# Designing a minibinder for a DUF5626 family protein

The target is a DUF5626 family protein from Collinsella aerofaciens.

Target sequence: MIWDSYYNNASGTWTIYYNSPFIYREFKIKIANSLITSAWGQNYTTIGCTVTNESFIWNSKQATYRLNYESMGMTSGIAVLQATMEGSTLHTYAN

Starting binder sequence: MSIEEMDRIARALSPELRRRYEERRLRRTRGKPTHASPSGRGFEEWFRDIAEVMREILREEYGL

Computed backbone of the complex, before any changes:
């Protein structure tokens, strides 16, 4: 499932998260002057699947938390959680 | 029930019950995701939903 959300005039500390059916994922960002000034606290929780790879990469415009996972008896997948600054708007993406 | 206990139970479900559990988890969370919040309560909401679905499955299939 793919989700996009938009938050106008975003500033301060935000928790970016997604309540997916299999993997809870989150990270934190600090926004000042329409820029990401820090990103931290990336973590995940799984029920019934296993994370096989984890990466977290960010800069002043975008933070991306990517997980590769395998479930028992199902195909593997890639879970992406992303925060992007578009002007003063925080755009979040999750699949 | 703890996360570890729930994970163990989920991995031990038959293929049919696991598929049903996964489908119900999807339905319970559909239309609810919050991608950003100053409050940071997303994990509690996720865990509650996932735990409720597990309890439903166990009750229906095993009378628990």

All structures and binding effects described here are computed predictions, with no experimental measurements behind them.

## Helix 3 and the start of helix 1

What does G42N, in the binder's third helix, do to predicted binding?

It leaves it about the same, so the starting design remains the incumbent, the best design so far. G42 makes a backbone hydrogen bond to target N19. Asparagine keeps that bond and adds packing and a hydrogen bond with target Y17, but these extra contacts bring no clear gain.

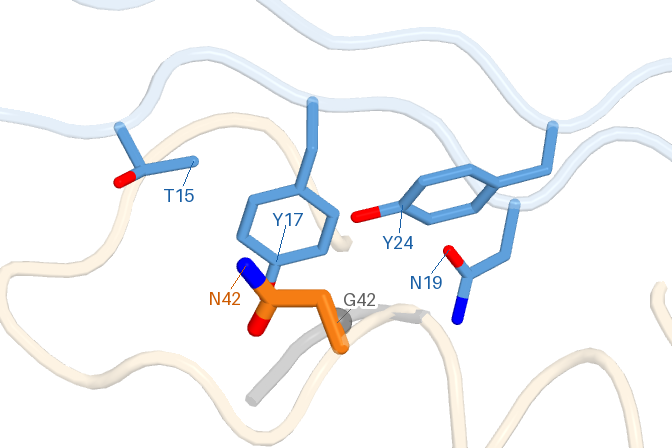
G42N is shown with the old residue in gray, the new one in orange, and target T15, Y17, N19 and Y24 in blue. Each close-up shows one of several predicted models, with close polar atoms joined by dashes; the text goes by what most predictions agree on, which may be fewer bonds.

How does a candidate with I3K in helix 1 and I50L in helix 3 fare?

It ranks level with the incumbent and is not kept. Binder I3 rests against target T45, whereas lysine reaches target I47 and hydrogen-bonds to the T46 backbone. Leucine preserves position 50's nonpolar contact with target I47 and adds P21. Binder R25 also moves its hydrogen bonding from the backbones of target P21 and I47 to that of N19.

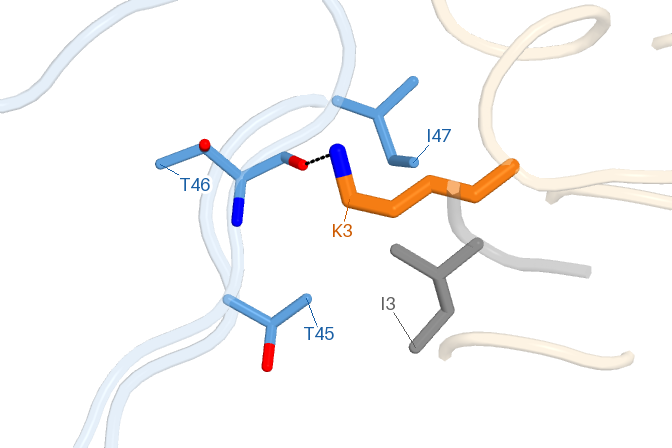
I3K is shown beside target T45, T46 and I47.

What happens when W46T replaces a large ring in helix 3 with a small polar group?

Predicted affinity hardly moves, and W46 stays. Tryptophan covers target N19, Y24, T45 and I47 and hydrogen-bonds to the S20 backbone. Threonine reaches only N19 and Y24, with a hydrogen bond to N19. Binder Y21 meanwhile gains contact with target P21 and F22, which may offset the loss.

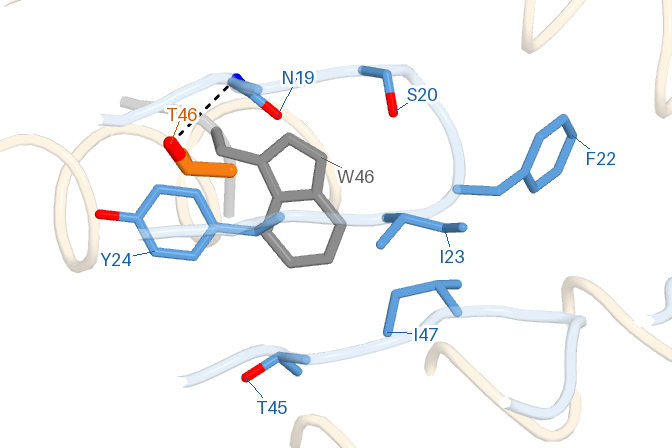
W46T is shown with target residues including N19, S20, Y24, T45 and I47.

Does reversing a charge in helix 3 with E45R matter?

The mutation is computed to be neutral and is set aside. Binder E45 only grazes target N19, and arginine finds no lasting partner, so neither charge appears to do much at the interface.

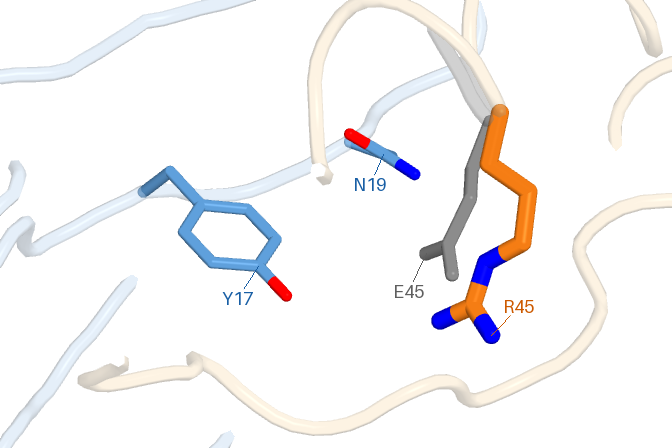
E45R is shown near target Y17 and N19.

## Helix 2 and its neighboring helices

What is the effect of T29M, in helix 2?

It is predicted to boost binding greatly, and this candidate becomes the incumbent. Threonine only skims target N19, S20 and P21, while methionine settles against the whole stretch from Y18 to P21. Its longer, flexible, nonpolar side chain probably fills space that threonine cannot reach. In helix 1, binder D7 and A10 gain contact with target I47 as M6 loses it, and binder R11 meets target G48. Binder R25 loses its bond to the target I47 backbone.

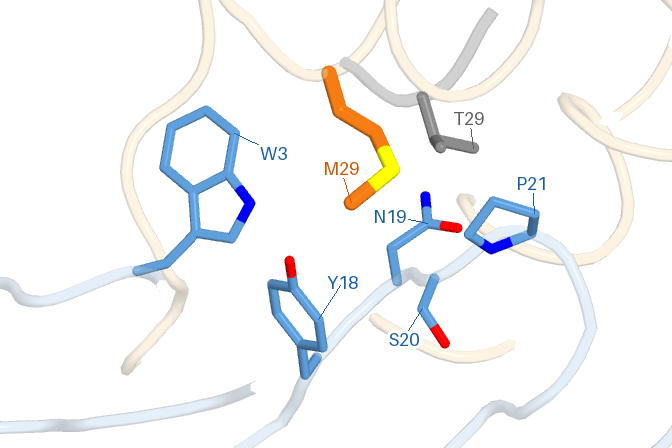
T29M is shown with target W3, Y18, N19, S20 and P21.

With M29 in place, what comes of combining D7I in helix 1 and G42L in helix 3?

The candidate ranks far worse and is dropped. In the incumbent, binder D7 touches target I47 and hydrogen-bonds to the G48 backbone, while binder G42 brushes target Y17 and Y24. The mutant cannot be placed reliably on the target, so its contacts are unknown. Isoleucine cannot make a side-chain hydrogen bond and leucine needs more room than glycine, so either mutation could be responsible.

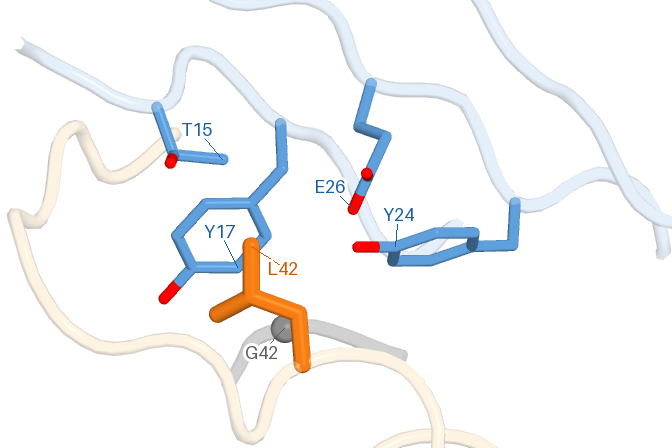
G42L is shown with target T15, Y17, Y24 and E26.

How do E22I and L26R, both in helix 2, affect the ranking?

They make no real difference, and neither is carried forward. Both positions let go of target P21, while binder I22 still meets target F22 and binder R26 still meets target M1. Their contacts with the proline seem dispensable.

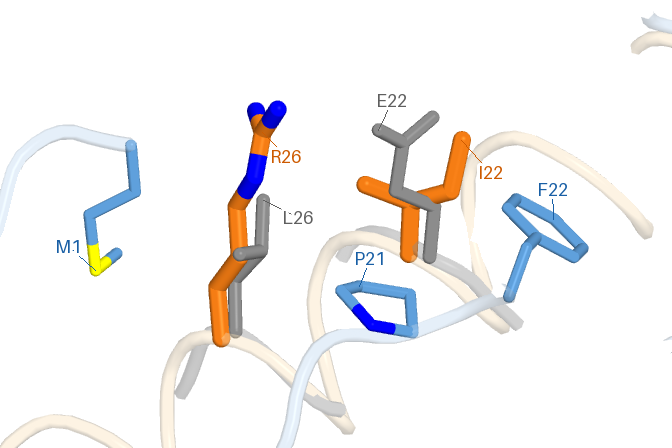
E22I and L26R are shown beside target M1, P21 and F22.

What follows from removing a charge in helix 3 with E45T?

Predicted binding is essentially unchanged, and the incumbent stands. Threonine, like glutamate, only brushes target N19. A hydrogen bond appears between binder H35 and target S5, without evident benefit. Together with E45R, this suggests a tolerant position at the rim of the interface.

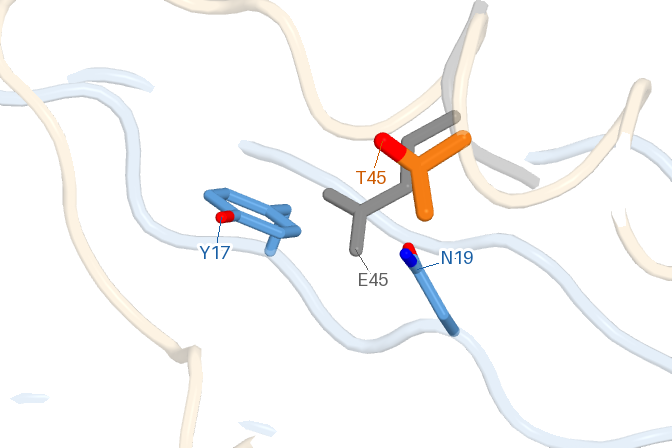
E45T is shown near target Y17 and N19.

## The binder's strand and helix 1

Where does a candidate rank with D7W in helix 1 and H35Y in the strand?

It ranks far worse, so both mutations are discarded. Tryptophan keeps contact with target I47 but lacks the aspartate's bond to the G48 backbone. Binder H35 pairs backbone to backbone with target Y17, whereas tyrosine loses that pairing and merely grazes target Y7 and T15. Binder I3 also leaves target T45, and binder R11 loses its hold on target G48 and C49. Both candidates that replace D7 fare badly, which hints that the aspartate matters, but neither changes it alone.

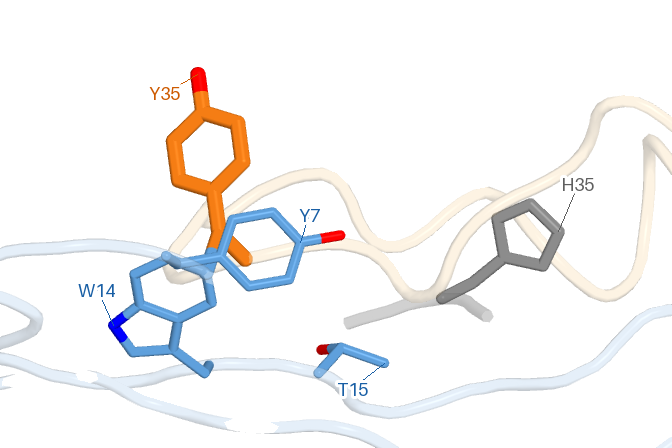
H35Y is shown near target Y7, W14 and T15, with the old binder overlaid on the new pose.

What does the charge reversal R11D do in helix 1?

Predicted affinity decreases, and R11 is retained. Arginine lies against target G48 and M72 and hydrogen-bonds to T50 and the C49 backbone. Aspartate makes only glancing contact with G48, C49 and M72. The likely reason is that it has neither arginine's reach nor its hydrogen-bond donors.

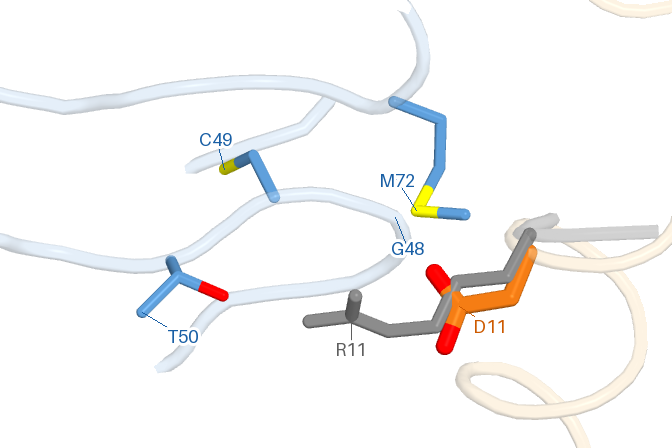
R11D is shown with target G48, C49, T50 and M72.

## Helix 3, the strand and the end of helix 2

How does the design respond to F43D and W46F, both in helix 3?

It is predicted to bind about as well as before, and the pair is not adopted. Binder F43 lies against target Y24 and T45. Aspartate stays against Y24 and hydrogen-bonds to T45, while the backbone bond to Y24 passes to binder G42. Phenylalanine at 46 covers much the same surface as tryptophan and adds target F22, though it has no ring NH and loses the bond to the S20 backbone. These exchanges may roughly cancel.

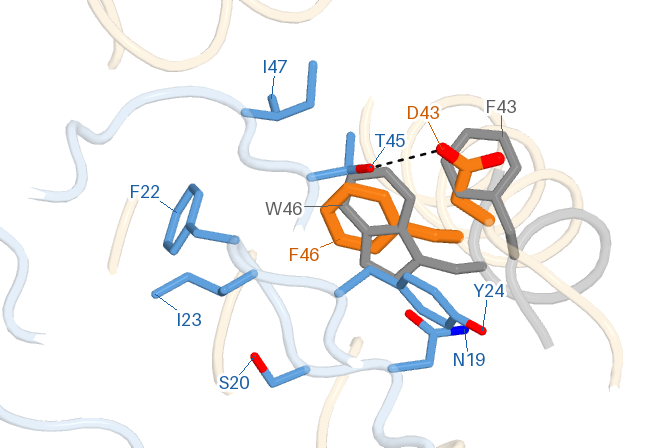
W46F and F43D are shown with target residues including N19, F22, Y24, T45 and I47.

What about R30Q in helix 2 together with S37A in the strand?

The computed effect is negligible, leaving the incumbent in place. Glutamine touches target M1 as arginine does. Binder position 37 pairs with target T15 through backbone atoms, which alanine supplies just as serine does.

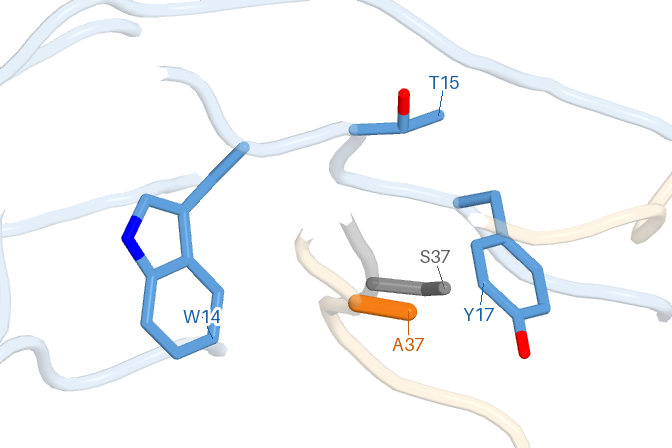
S37A is shown beside target W14, T15 and Y17.

What does placing a large aromatic in helix 3 through D49W do?

It is computed to be strongly unfavorable and is rejected. Binder D49 has no persistent target contact, and tryptophan only skims target N19, S20 and P21. Elsewhere, binder R18 parts from target F22 and binder L26 from target M1. These small changes do not readily explain so large a drop.

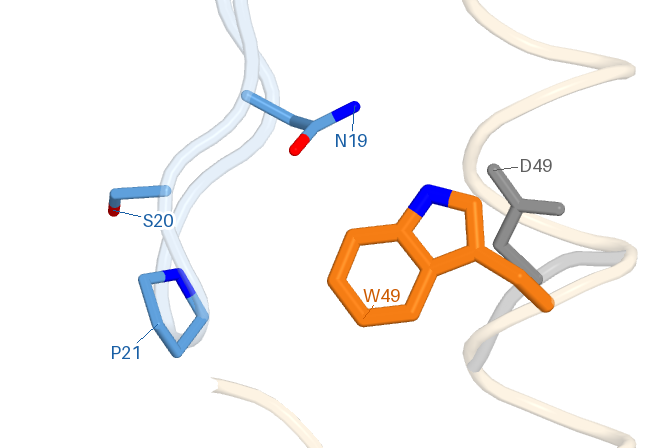
D49W is shown near target N19, S20 and P21.

And what does a positive charge do at the same site, in D49R?

This too is predicted to diminish binding sharply, so D49 stays. Arginine makes no steady contact either, but helix 1 shifts its grip: binder D7 and A10 lose target I47 as M6 gains it, and binder R11 loses target G48. Since two quite different replacements both do badly, the aspartate may help hold the binder's shape, or the site may not accept a large residue.

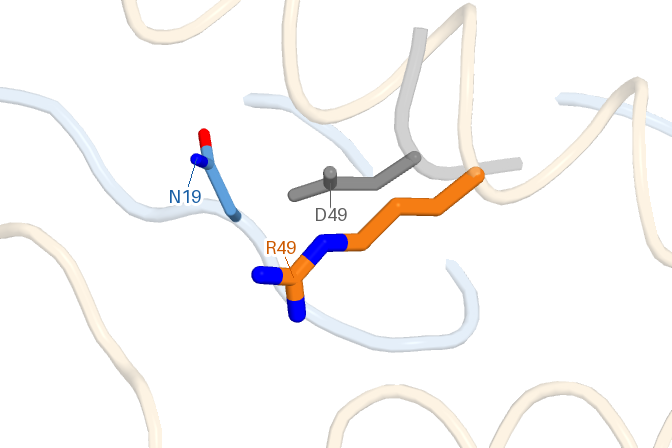
D49R is shown with target N19.

## Around target F22, I47 and the N-terminal strand

How does A10M in helix 1, paired with F47K in helix 3, compare with the incumbent?

The candidate is predicted to bind better and becomes the new incumbent. Binder A10 touches only target I47, while methionine spans target F22, I47 and G48. Neither phenylalanine nor lysine at binder position 47 holds a target contact. Binder K32 also gains a backbone hydrogen bond to target W3, and binder R18 loses target F22. Fuller coverage of a nonpolar patch is a plausible cause, but the two mutations' contributions cannot be separated.

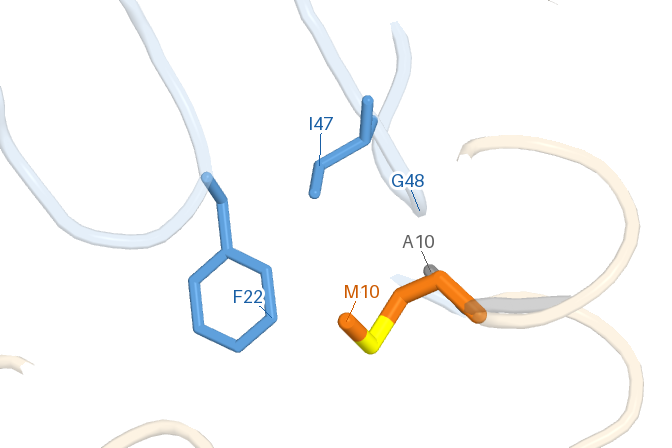
A10M is shown with target F22, I47 and G48.

With M10 and K47 carried forward, what does E22R in helix 2 change?

Predicted affinity holds steady, and E22 remains. Arginine lies against target P21 and F22 just as glutamate does. The contact probably uses the carbon portion of either side chain, making the charge at its tip unimportant.

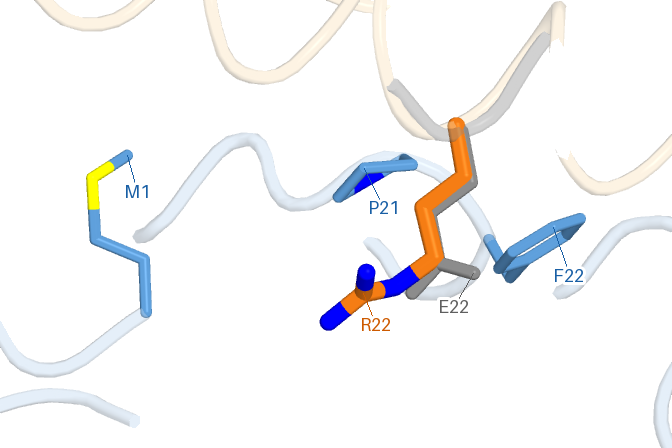
E22R is shown beside target M1, P21 and F22.

What results from P33N, in the loop before the strand, combined with I50L in helix 3?

The candidate ranks alongside the incumbent and does not replace it. Binder P33 lightly touches target W3, S5 and Y7, while asparagine makes a backbone hydrogen bond to S5. Leucine keeps position 50's contact with target I47. Binder K32 loses its bond to target W3 and binder W46 its contact with target T46, so the new bond may simply balance these losses.

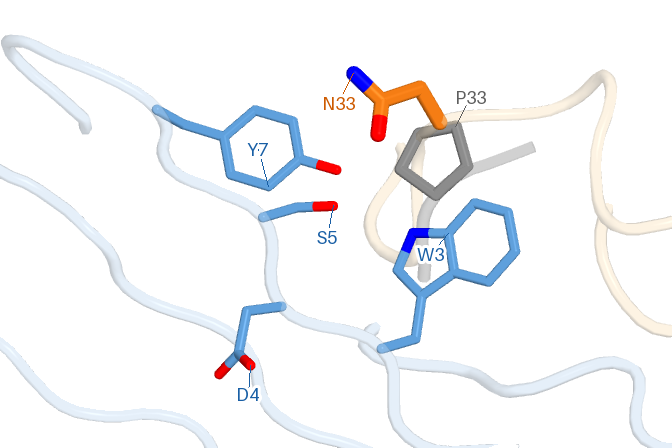
P33N is shown with target W3, D4, S5 and Y7.

## The whole interface

The best design overall carries A10M, T29M and F47K. It ranks far better than the starting design, and its interface is predicted with confidence.

Final binder sequence: MSIEEMDRIMRALSPELRRRYEERRLRRMRGKPTHASPSGRGFEEWKRDIAEVMREILREEYGL

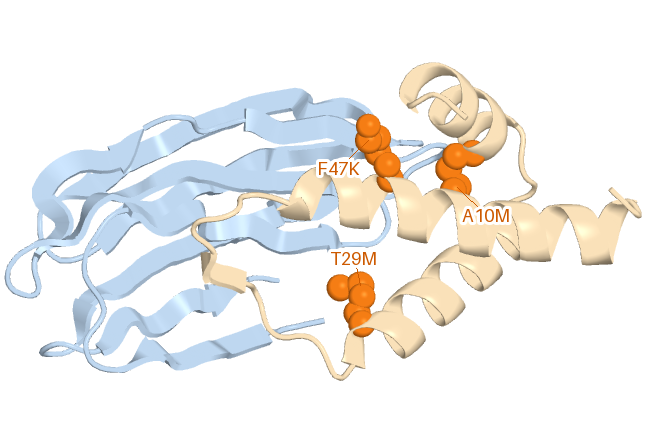
The final complex is shown with the target in pale blue, the binder in pale orange, and the side chains from A10M, T29M and F47K as orange spheres.

The predictions favor a binder that covers the target's Y18 to F22 stretch and its I47 region with long nonpolar side chains. Methionine at binder position 29 has the clearest support, and methionine at 10 is favored in combination with K47. Along target G48 to T50, they favor a long hydrogen-bond donor, arginine, at binder position 11 and, less certainly, aspartate at 7.

The favored designs also keep binder H35 and S37 paired through the backbone with target Y17 and T15. Binder F43, W46 and I50 cover target Y24, T45 and I47, yet accept the substitutions tried, as do binder positions 22 and 45. Extra hydrogen bonds at the rim bring no clear predicted gain. The changes to avoid are a short acid at binder position 11, tryptophan or arginine in place of D49 despite its lack of target contact, and the pairs D7I with G42L and D7W with H35Y.